The target is an ADF-H domain-containing protein from Schistosoma.

Target sequence: MDSGIRCQQSCIEAFEALKIHKHQRYLLFRICNKKEIEFLAGGDRKKNYDDLKNELIKAAMEGDGRYAVYDYETEGQAATLIFILWVPSSLDPKVKLLYAASKEAFKAKLDGVKHEVQINDVDEIDEQEIYRKVHKLS

Starting nanobody, numbered sequentially along its chain: QVQLQESGGGLVQPGGSLRLSCAASGDVSRIDVEGWYRQSPGKQRELVATILSNGSTVHVYSVKGRFTISRENAKNAWYLQMNSLKPEDTGVYYCHALLRGSRGSWGQGTQVTVSS

Predicted structure:
Amino acid sequence: MDSGIRCQQSCIEAFEALKIHKHQRYLLFRICNKKEIEFLAGGDRKKNYDDLKNELIKAAMEGDGRYAVYDYETEGQAATLIFILWVPSSLDPKVKLLYAASKEAFKAKLDGVKHEVQINDVDEIDEQEIYRKVHKLS
Amino acid sequence: QVQLQESGGGLVQPGGSLRLSCAASGDVSRIDVEGWYRQSPGKQRELVATILSNGSTVHVYSVKGRFTISRENAKNAWYLQMNSLKPEDTGVYYCHALLRGSRGSWGQGTQVTVSS
């Protein structure tokens, strides 16, 4: 389902800066005013997954989800960009629907994202659980 | 494994106070994020308060100023001090630990009933 929500240009600029210039470790995006996706904040290269995890938890406390892009580095492997859809099951169904319905259109503007994971359960948010999903391990 | 045990629930009148305790045992060094959740009748379990990885605390808006989460590292325990209780705070309260390297761990739940 396409929600018709548009993507602010700042989202595209932030993504390209991360992809090309590698100034940030992760980017956070949110749907605002039920109408558009905005770039909310980024984490610099000194940040790690724990910092992103803390931001996702804070979003849930606000009753909101997030889109995130994380530059995932595994020792001995090339860095890869992971798209994260954060829609905890406790969210208002309308909020969950907005994020789910807008995801494909938003991702289409982010050329070079290698993997996508959807997280609906707080117990899935740990870095090792993300690793398993990215590498399709059980 | 990490095992969690809640205590401190009960029946209280509106305006009263309760202190919930969560004691952790087992591989406690893996605990990353501590939390308290609640489940009201007919509703989904929801996060109430949490201590983030960096030690900072966050509370859901409906309990700000009334509830305080805290941690006692020497006892591998965390607490939820609940003041100015309202009937809408009634529910089963669960402690939760997000663990490094695995799925999180949940306590069994403790009933909090606020009745007029």
């Amino acid at each position: 389902m396409d929600s018709g929500i548009r993507c602010q240009q700042s989202c595209i600029e932030a993504f390209e800066a991360l992809k090309i210039h590698k100034h940030q470790r992760y980017l956070l995006f949110r749907i605002c005013n039920k109408k558009e996706i905005e770039f909310l904040a980024g984490g610099d290269r000194k940040k790690n997954y724990d910092d992103l995890k803390n931001e996702l938890i804070k979003a849930a406390m606000e009753g909101d989800g997030r889109y995130a892009v994380y530059d995932y580095e595994t020792e001995g492997q090339a860095a890869t960009l992971i798209f994260i859809l954060w829609v905890p099951s406790s969210l208002d169904p309308k909020v969950k629907l907005l994020y789910a319905a807008s995801k494909e259109a938003f991702k289409a503007k982010l050329d070079g994202v290698k993997h996508e994971v959807q997280i609906n359960d707080v117990d899935e948010i740990d870095e090792q659980e993300i690793y398993r999903k990215v590498h399709k391990l059980s | 494994q990490v095992q969690l045990q809640e205590s401190g629930g009960g029946l209280v009148q509106p305006g009263g106070s309760l202190r919930l305790s969560c004691a952790a045992s087992g591989d406690v060094s893996r605990i990353d994020v501590e939390g308290w959740y609640r489940q009201s009748p007919g509703k989904q379990r929801e996060l109430v308060a949490t201590i983030l990885s960096n030690g900072s605390t966050v509370h859901v808006y409906s309990v700000k100023g009334r509830f305080t989460i805290s941690r006692e590292n020497a006892k591998n325990a965390w607490y939820l001090q609940m003041n100015s209780l309202k009937p809408e705070d009634t529910g089963v309260y669960y402690c939760h630990a997000l663990l490094r390297g695995s799925r999180g761990s949940w306590g069994q739940g403790t009933q909090v009933t606020v009745s007029s």

Every structure and every effect on binding described here comes from computation, not from experiment.

The first mutant carries R103->N in CDR3, where the arginine only brushes the target's D121, D123, E124 and E129. If the binder undergoes this swap, its complex with the target is predicted to form far less readily. No reliable pose emerges. Losing a positive charge beside an acidic patch may matter in this particular sequence, but such light contacts do not explain so large a drop. The starting nanobody remains the working design.

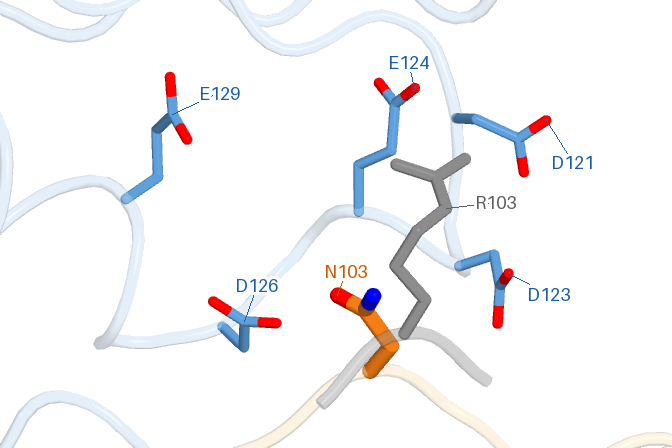
R103->N near target D121, D123, E124 and E129, with the old side chain in gray, the new one in orange and target residues in blue. Only one of the repeated predictions is pictured each time, with dashes for its possible hydrogen bonds; some don't hold up in repeat predictions, and the text doesn't count them.

The next mutant is N54->D + S56->D in CDR2. The binder's N54 grazes the target's own N54, and S56 has no steady partner. For predicted binding to the target, the pair is beneficial, and it becomes the working design. Neither aspartate gains a contact, although in CDR3, L98 now packs against target V122 and no longer against K53. Negative charge may suit a loop that lies near target K58, but the contacts offer no direct explanation, and neither swap can be credited alone.

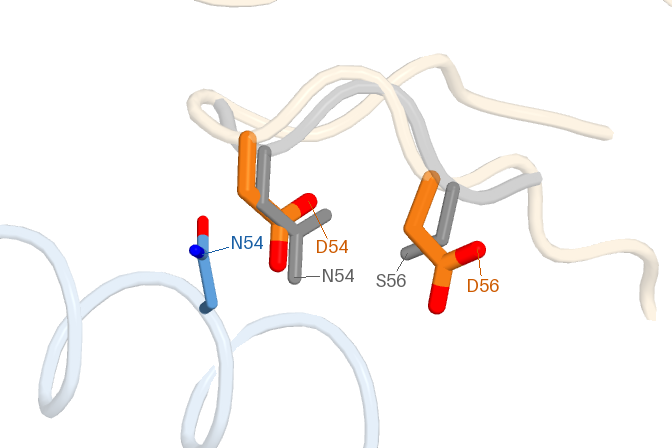
N54->D + S56->D on the binder, shown with the target's N54.

V58->P alters a CDR2 residue that rests against M61, in a target helix. On evaluation, this binder is predicted to bind more strongly than the working design, and it takes over that role. Proline rests against the same methionine. Because its ring restricts the backbone, it may hold this end of CDR2 in a favorable shape while preserving the nonpolar contact.

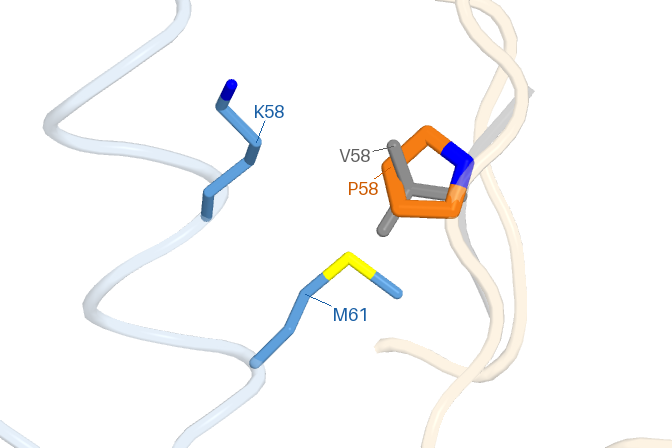
V58->P beside target K58 and M61.

P58->W + H96->V + L98->E reaches into both CDR2 and CDR3. P58 lies against target M61, H96 packs against V122 and hydrogen-bonds to D123, and L98 sits on V122 and I125. Given these swaps, the mutant is expected to fall far short of the working design in binding the target. The model cannot place it with confidence. Valine cannot supply the histidine's hydrogen bond, glutamate brings a charge to a nonpolar patch flanked by aspartates, and tryptophan is much bulkier than proline. Any of these could be responsible, and none is kept.

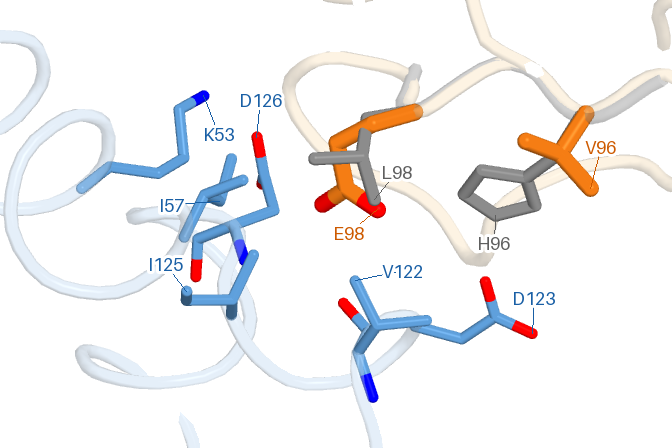
L98->E + H96->V near target V122, D123 and I125, with the mutant laid onto the working design's pose.

E34->M + R103->G pairs a CDR1 swap with one in CDR3. E34 has no consistent target contact, whereas R103 in the current working design forms salt bridges with target D121 and E124 and packs against D123. The computed effect on binding, judged against the working design, is a large reduction, and the pair is dropped. No dependable pose results. The loss of the salt bridges is one possible cause, but methionine at 34 could also disturb the binder's own structure.

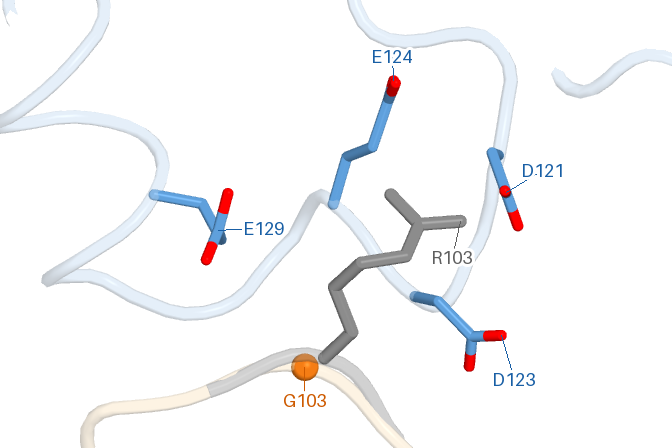
R103->G near target D121, D123 and E124, with the mutant laid onto the working design's pose.

In D32->T + V33->T + R103->G, the same glycine accompanies different CDR1 swaps. D32 forms a salt bridge with target K53 but also lies close to the like charges of D50 and D126. V33 lightly touches I57, and R103 bridges to D121 and E124. With these swaps in place, the binder is predicted to outperform the working design, and all three are carried forward.

T32 merely grazes target K53, T33 grazes I57 and G103 grazes D123. Removing the repulsion at position 32 may outweigh the lost salt bridges, though no swap is isolated here. The arginine is evidently dispensable in this setting, so the preceding loss probably reflects E34->M or the context in which R103 was removed.

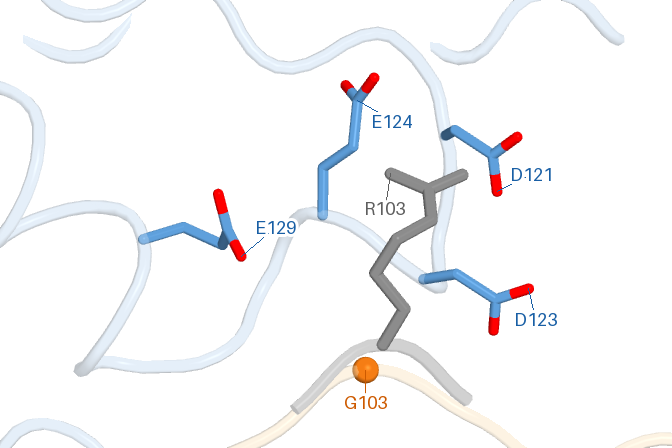
R103->G alongside target D121, D123, E124 and E129.

H96->S replaces the CDR3 histidine that packs against target V122 and hydrogen-bonds to D123. If the binder undergoes this swap, the complex is expected to form much less readily, so H96 stays. The mutant has no well-defined position on the target. Serine can form hydrogen bonds, but it is probably too short to reach D123 and cover V122 as the ring does. As a lone swap, it shows directly how much the prediction depends on this position.

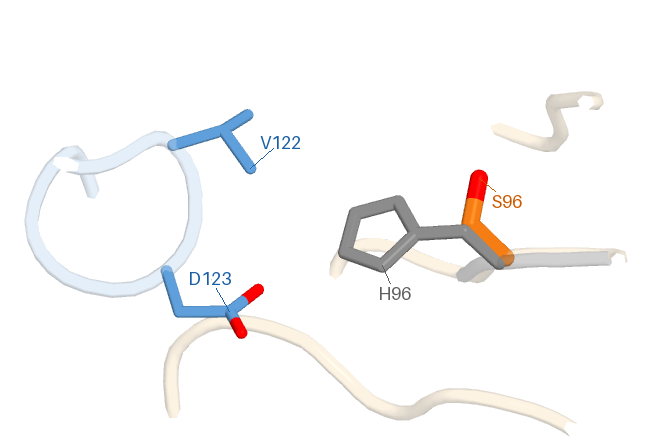
H96->S near target V122 and D123, with the mutant laid onto the working design's pose.

P58->T + L98->I changes the proline on target M61 and the leucine on V122 and I125. For modelled binding, the combination is very harmful, and it is set aside. T58 still meets M61, and I98 keeps I125 but loses V122. Elsewhere, binder T50 gains packing against target I57, and binder S53 gains a backbone hydrogen bond to target N54. These additions evidently do not compensate. Isoleucine branches closer to the backbone than leucine and may fit the patch poorly, while threonine gives up proline's rigidity.

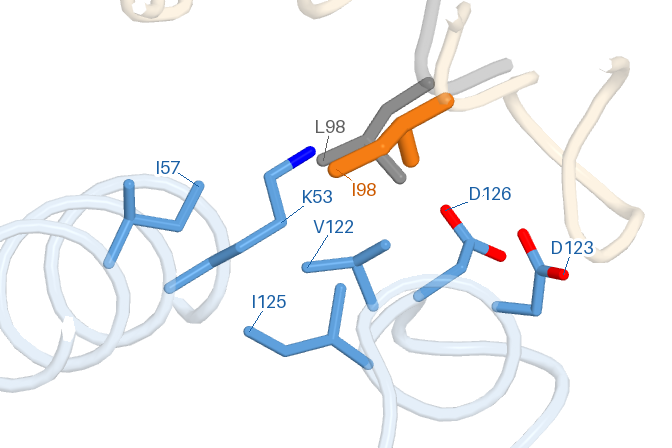
L98->I among target K53, I57, V122 and I125.

T32->N + L52->K + L98->I involves all three CDRs. T32 only skims target K53, L52 lies against N54, I57 and K58 along a target helix, and L98 covers V122 and I125. When evaluated, this binder is predicted to bind far more weakly than the working design, which stands. No convincing pose is found. Lysine at 52 would put a positive charge against nonpolar I57 and next to K58, a plausible mismatch. However, L98->I also appears in the preceding loss, so the cause remains uncertain.

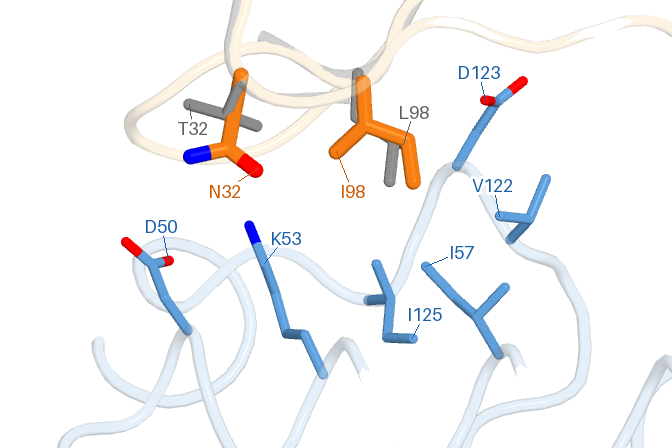
L98->I + T32->N near target D50, K53, V122 and I125, with the mutant laid onto the working design's pose.

The next mutant is S53->G + D54->E + L99->W. Binder S53 hydrogen-bonds to target N54, binder D54 grazes that same residue, and L99 grazes target D126. Given these swaps, the mutant is expected to fall well short of the working design, and it is not retained. The pose shifts: G53 only brushes target N54, E54 brushes K58, and W99 makes a backbone hydrogen bond with K53. Binder L98 leaves target I125, and G101 loses its backbone hydrogen bond to D126. Removing the serine hydroxyl or adding the bulky tryptophan may pull the binder out of register.

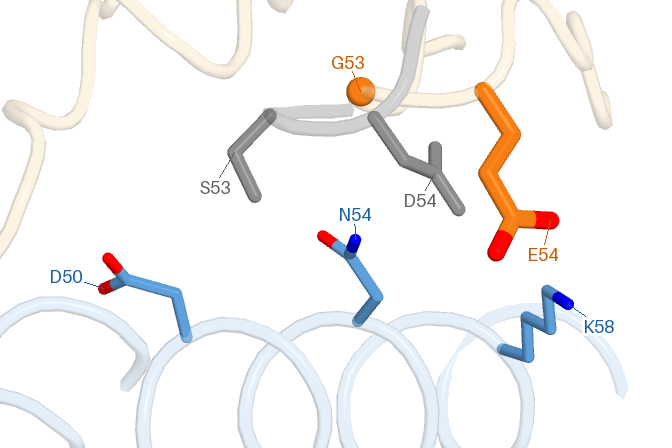
S53->G + D54->E beside target D50, N54 and K58.

S53->K + P58->M + H59->E lies entirely within CDR2. S53 hydrogen-bonds to target N54, P58 packs against M61, and H59 skims M61. The predicted effect on binding, judged against the working design, is a steep reduction, and the swaps are discarded.

The binder's new K53 forms a salt bridge with target D51, packs against N54 and makes a backbone hydrogen bond with it. M58 reaches target K58 as well as M61, while E59 still only skims M61. Yet the pose moves, and CDR3 loses the H96 bond to target D123, the L98 contact with I125 and the G101 bond to D126. The richer CDR2 contacts appear to come at the expense of more valuable ones in CDR3.

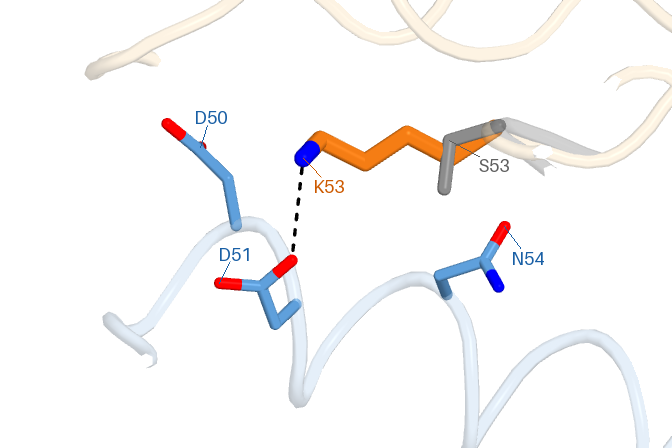
S53->K near target D50, D51 and N54, with the earlier binder laid onto the new pose.

D56->E + H96->K changes an aspartate that just reaches target K58 and the histidine that engages V122 and D123. With the pair in place, the binder is predicted to underperform the working design, which is retained. E56 packs against K58 and forms a salt bridge with it, and K96 forms a salt bridge with D123. However, position 96 no longer packs against V122, L98 loses I125, and framework W106 loses its hydrogen bond to D123. Charge pairing alone apparently cannot replace the fit around the histidine ring, although the swaps are not tested separately.

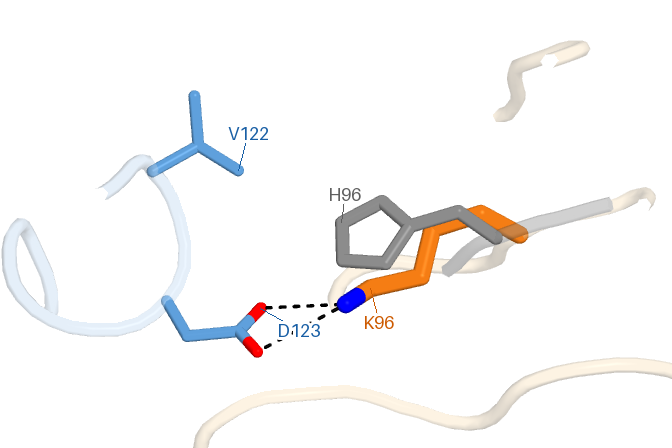
H96->K next to target V122 and D123.

S53->Q replaces the CDR2 serine that hydrogen-bonds to target N54. If the binder undergoes this swap, its complex is predicted to form less readily, so serine stays. Glutamine instead packs against target D50 and hydrogen-bonds to it. The longer side chain seems to overshoot N54, suggesting that a short polar group suits this position best.

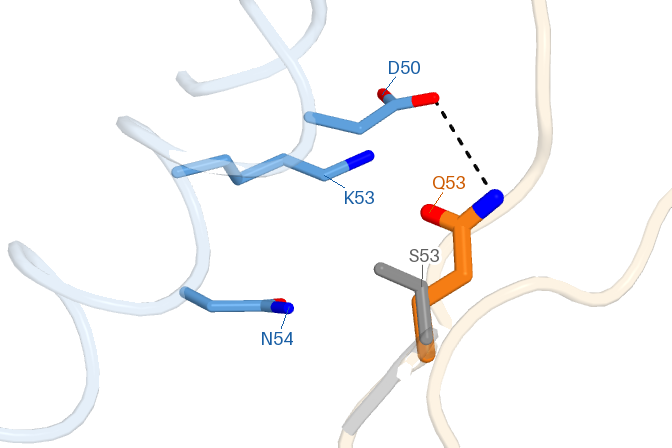
S53->Q beside target D50, K53 and N54.

D56->R reverses the charge of a CDR2 residue in light contact with target K58. For computed binding, the swap is severely harmful, and it is not adopted. The model settles on no clear pose. Repulsion between the arginine and K58 is a likely reason, which would mean that charge matters here even with little direct contact.

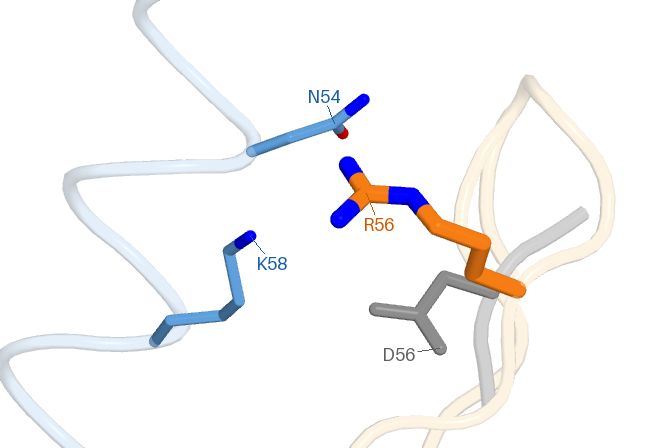
D56->R near target N54 and K58, with the mutant laid onto the working design's pose.

R30->S + D56->R + G104->S combines that reversal with swaps in CDR1 and CDR3. R30 has no stable target partner, D56 brushes target K58, and G104 brushes D123. On evaluation, this binder is predicted to bind much more weakly than the working design, and it is not kept.

S30 remains without a partner, R56 forms a salt bridge with target E55, and S104 hydrogen-bonds to D123. Binder Y37 gains packing against target V122, and S53 gains a backbone hydrogen bond to target N54. Meanwhile, L52 loses target K58 and H96 loses its bond to D123. The new contacts seem to displace better ones, and the result is consistent with arginine being a poor fit at 56.

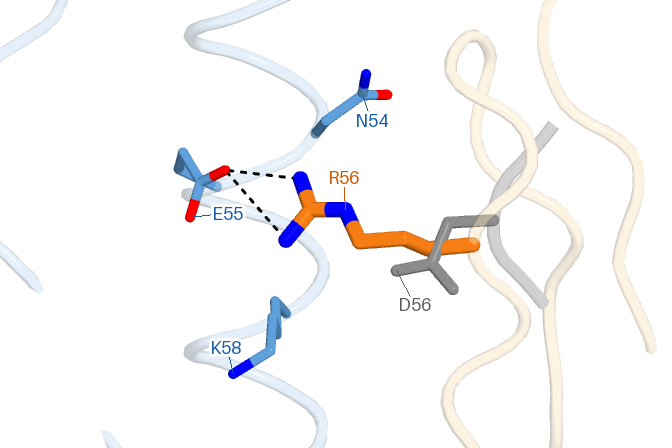
D56->R among target N54, E55 and K58.

The best design overall carries D32->T + V33->T + N54->D + S56->D + V58->P + R103->G. It has a confidently modelled interface and is predicted to bind far better than the starting nanobody.

Final sequence: QVQLQESGGGLVQPGGSLRLSCAASGDVSRITTEGWYRQSPGKQRELVATILSDGDTPHVYSVKGRFTISRENAKNAWYLQMNSLKPEDTGVYYCHALLRGSGGSWGQGTQVTVSS

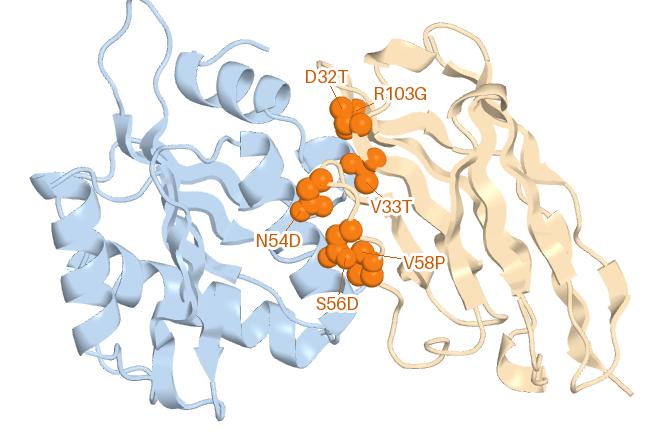
The final complex, with the target in pale blue, the binder in pale orange and the side chains that differ from the start as orange spheres.

The predictions favor a binder that holds two areas of this target at once. Along the helix bearing target N54, I57, K58 and M61, they favor nonpolar L52, a short hydrogen-bonding serine at 53 and proline at 58, with framework L47 and V60 joining the proline around M61. At target V122, D123, I125 and D126, they favor histidine at 96 for both packing and hydrogen bonding, and leucine at 98 across the nonpolar pair. Hydrogen bonds from W106 to D123 and from the G101 backbone to D126 complete this area.

At the edges, the predictions favor aspartates at binder positions 54 and 56, and threonines at 32 and 33 together with glycine at 103, although these gains appear only in combination. They disfavor arginine at 56, a longer side chain at 53 and replacement of H96, and every mutant that alters L52 or L98 also fares poorly. New salt bridges and hydrogen bonds are not favored when they cost the CDR3 contacts around target V122 and D123.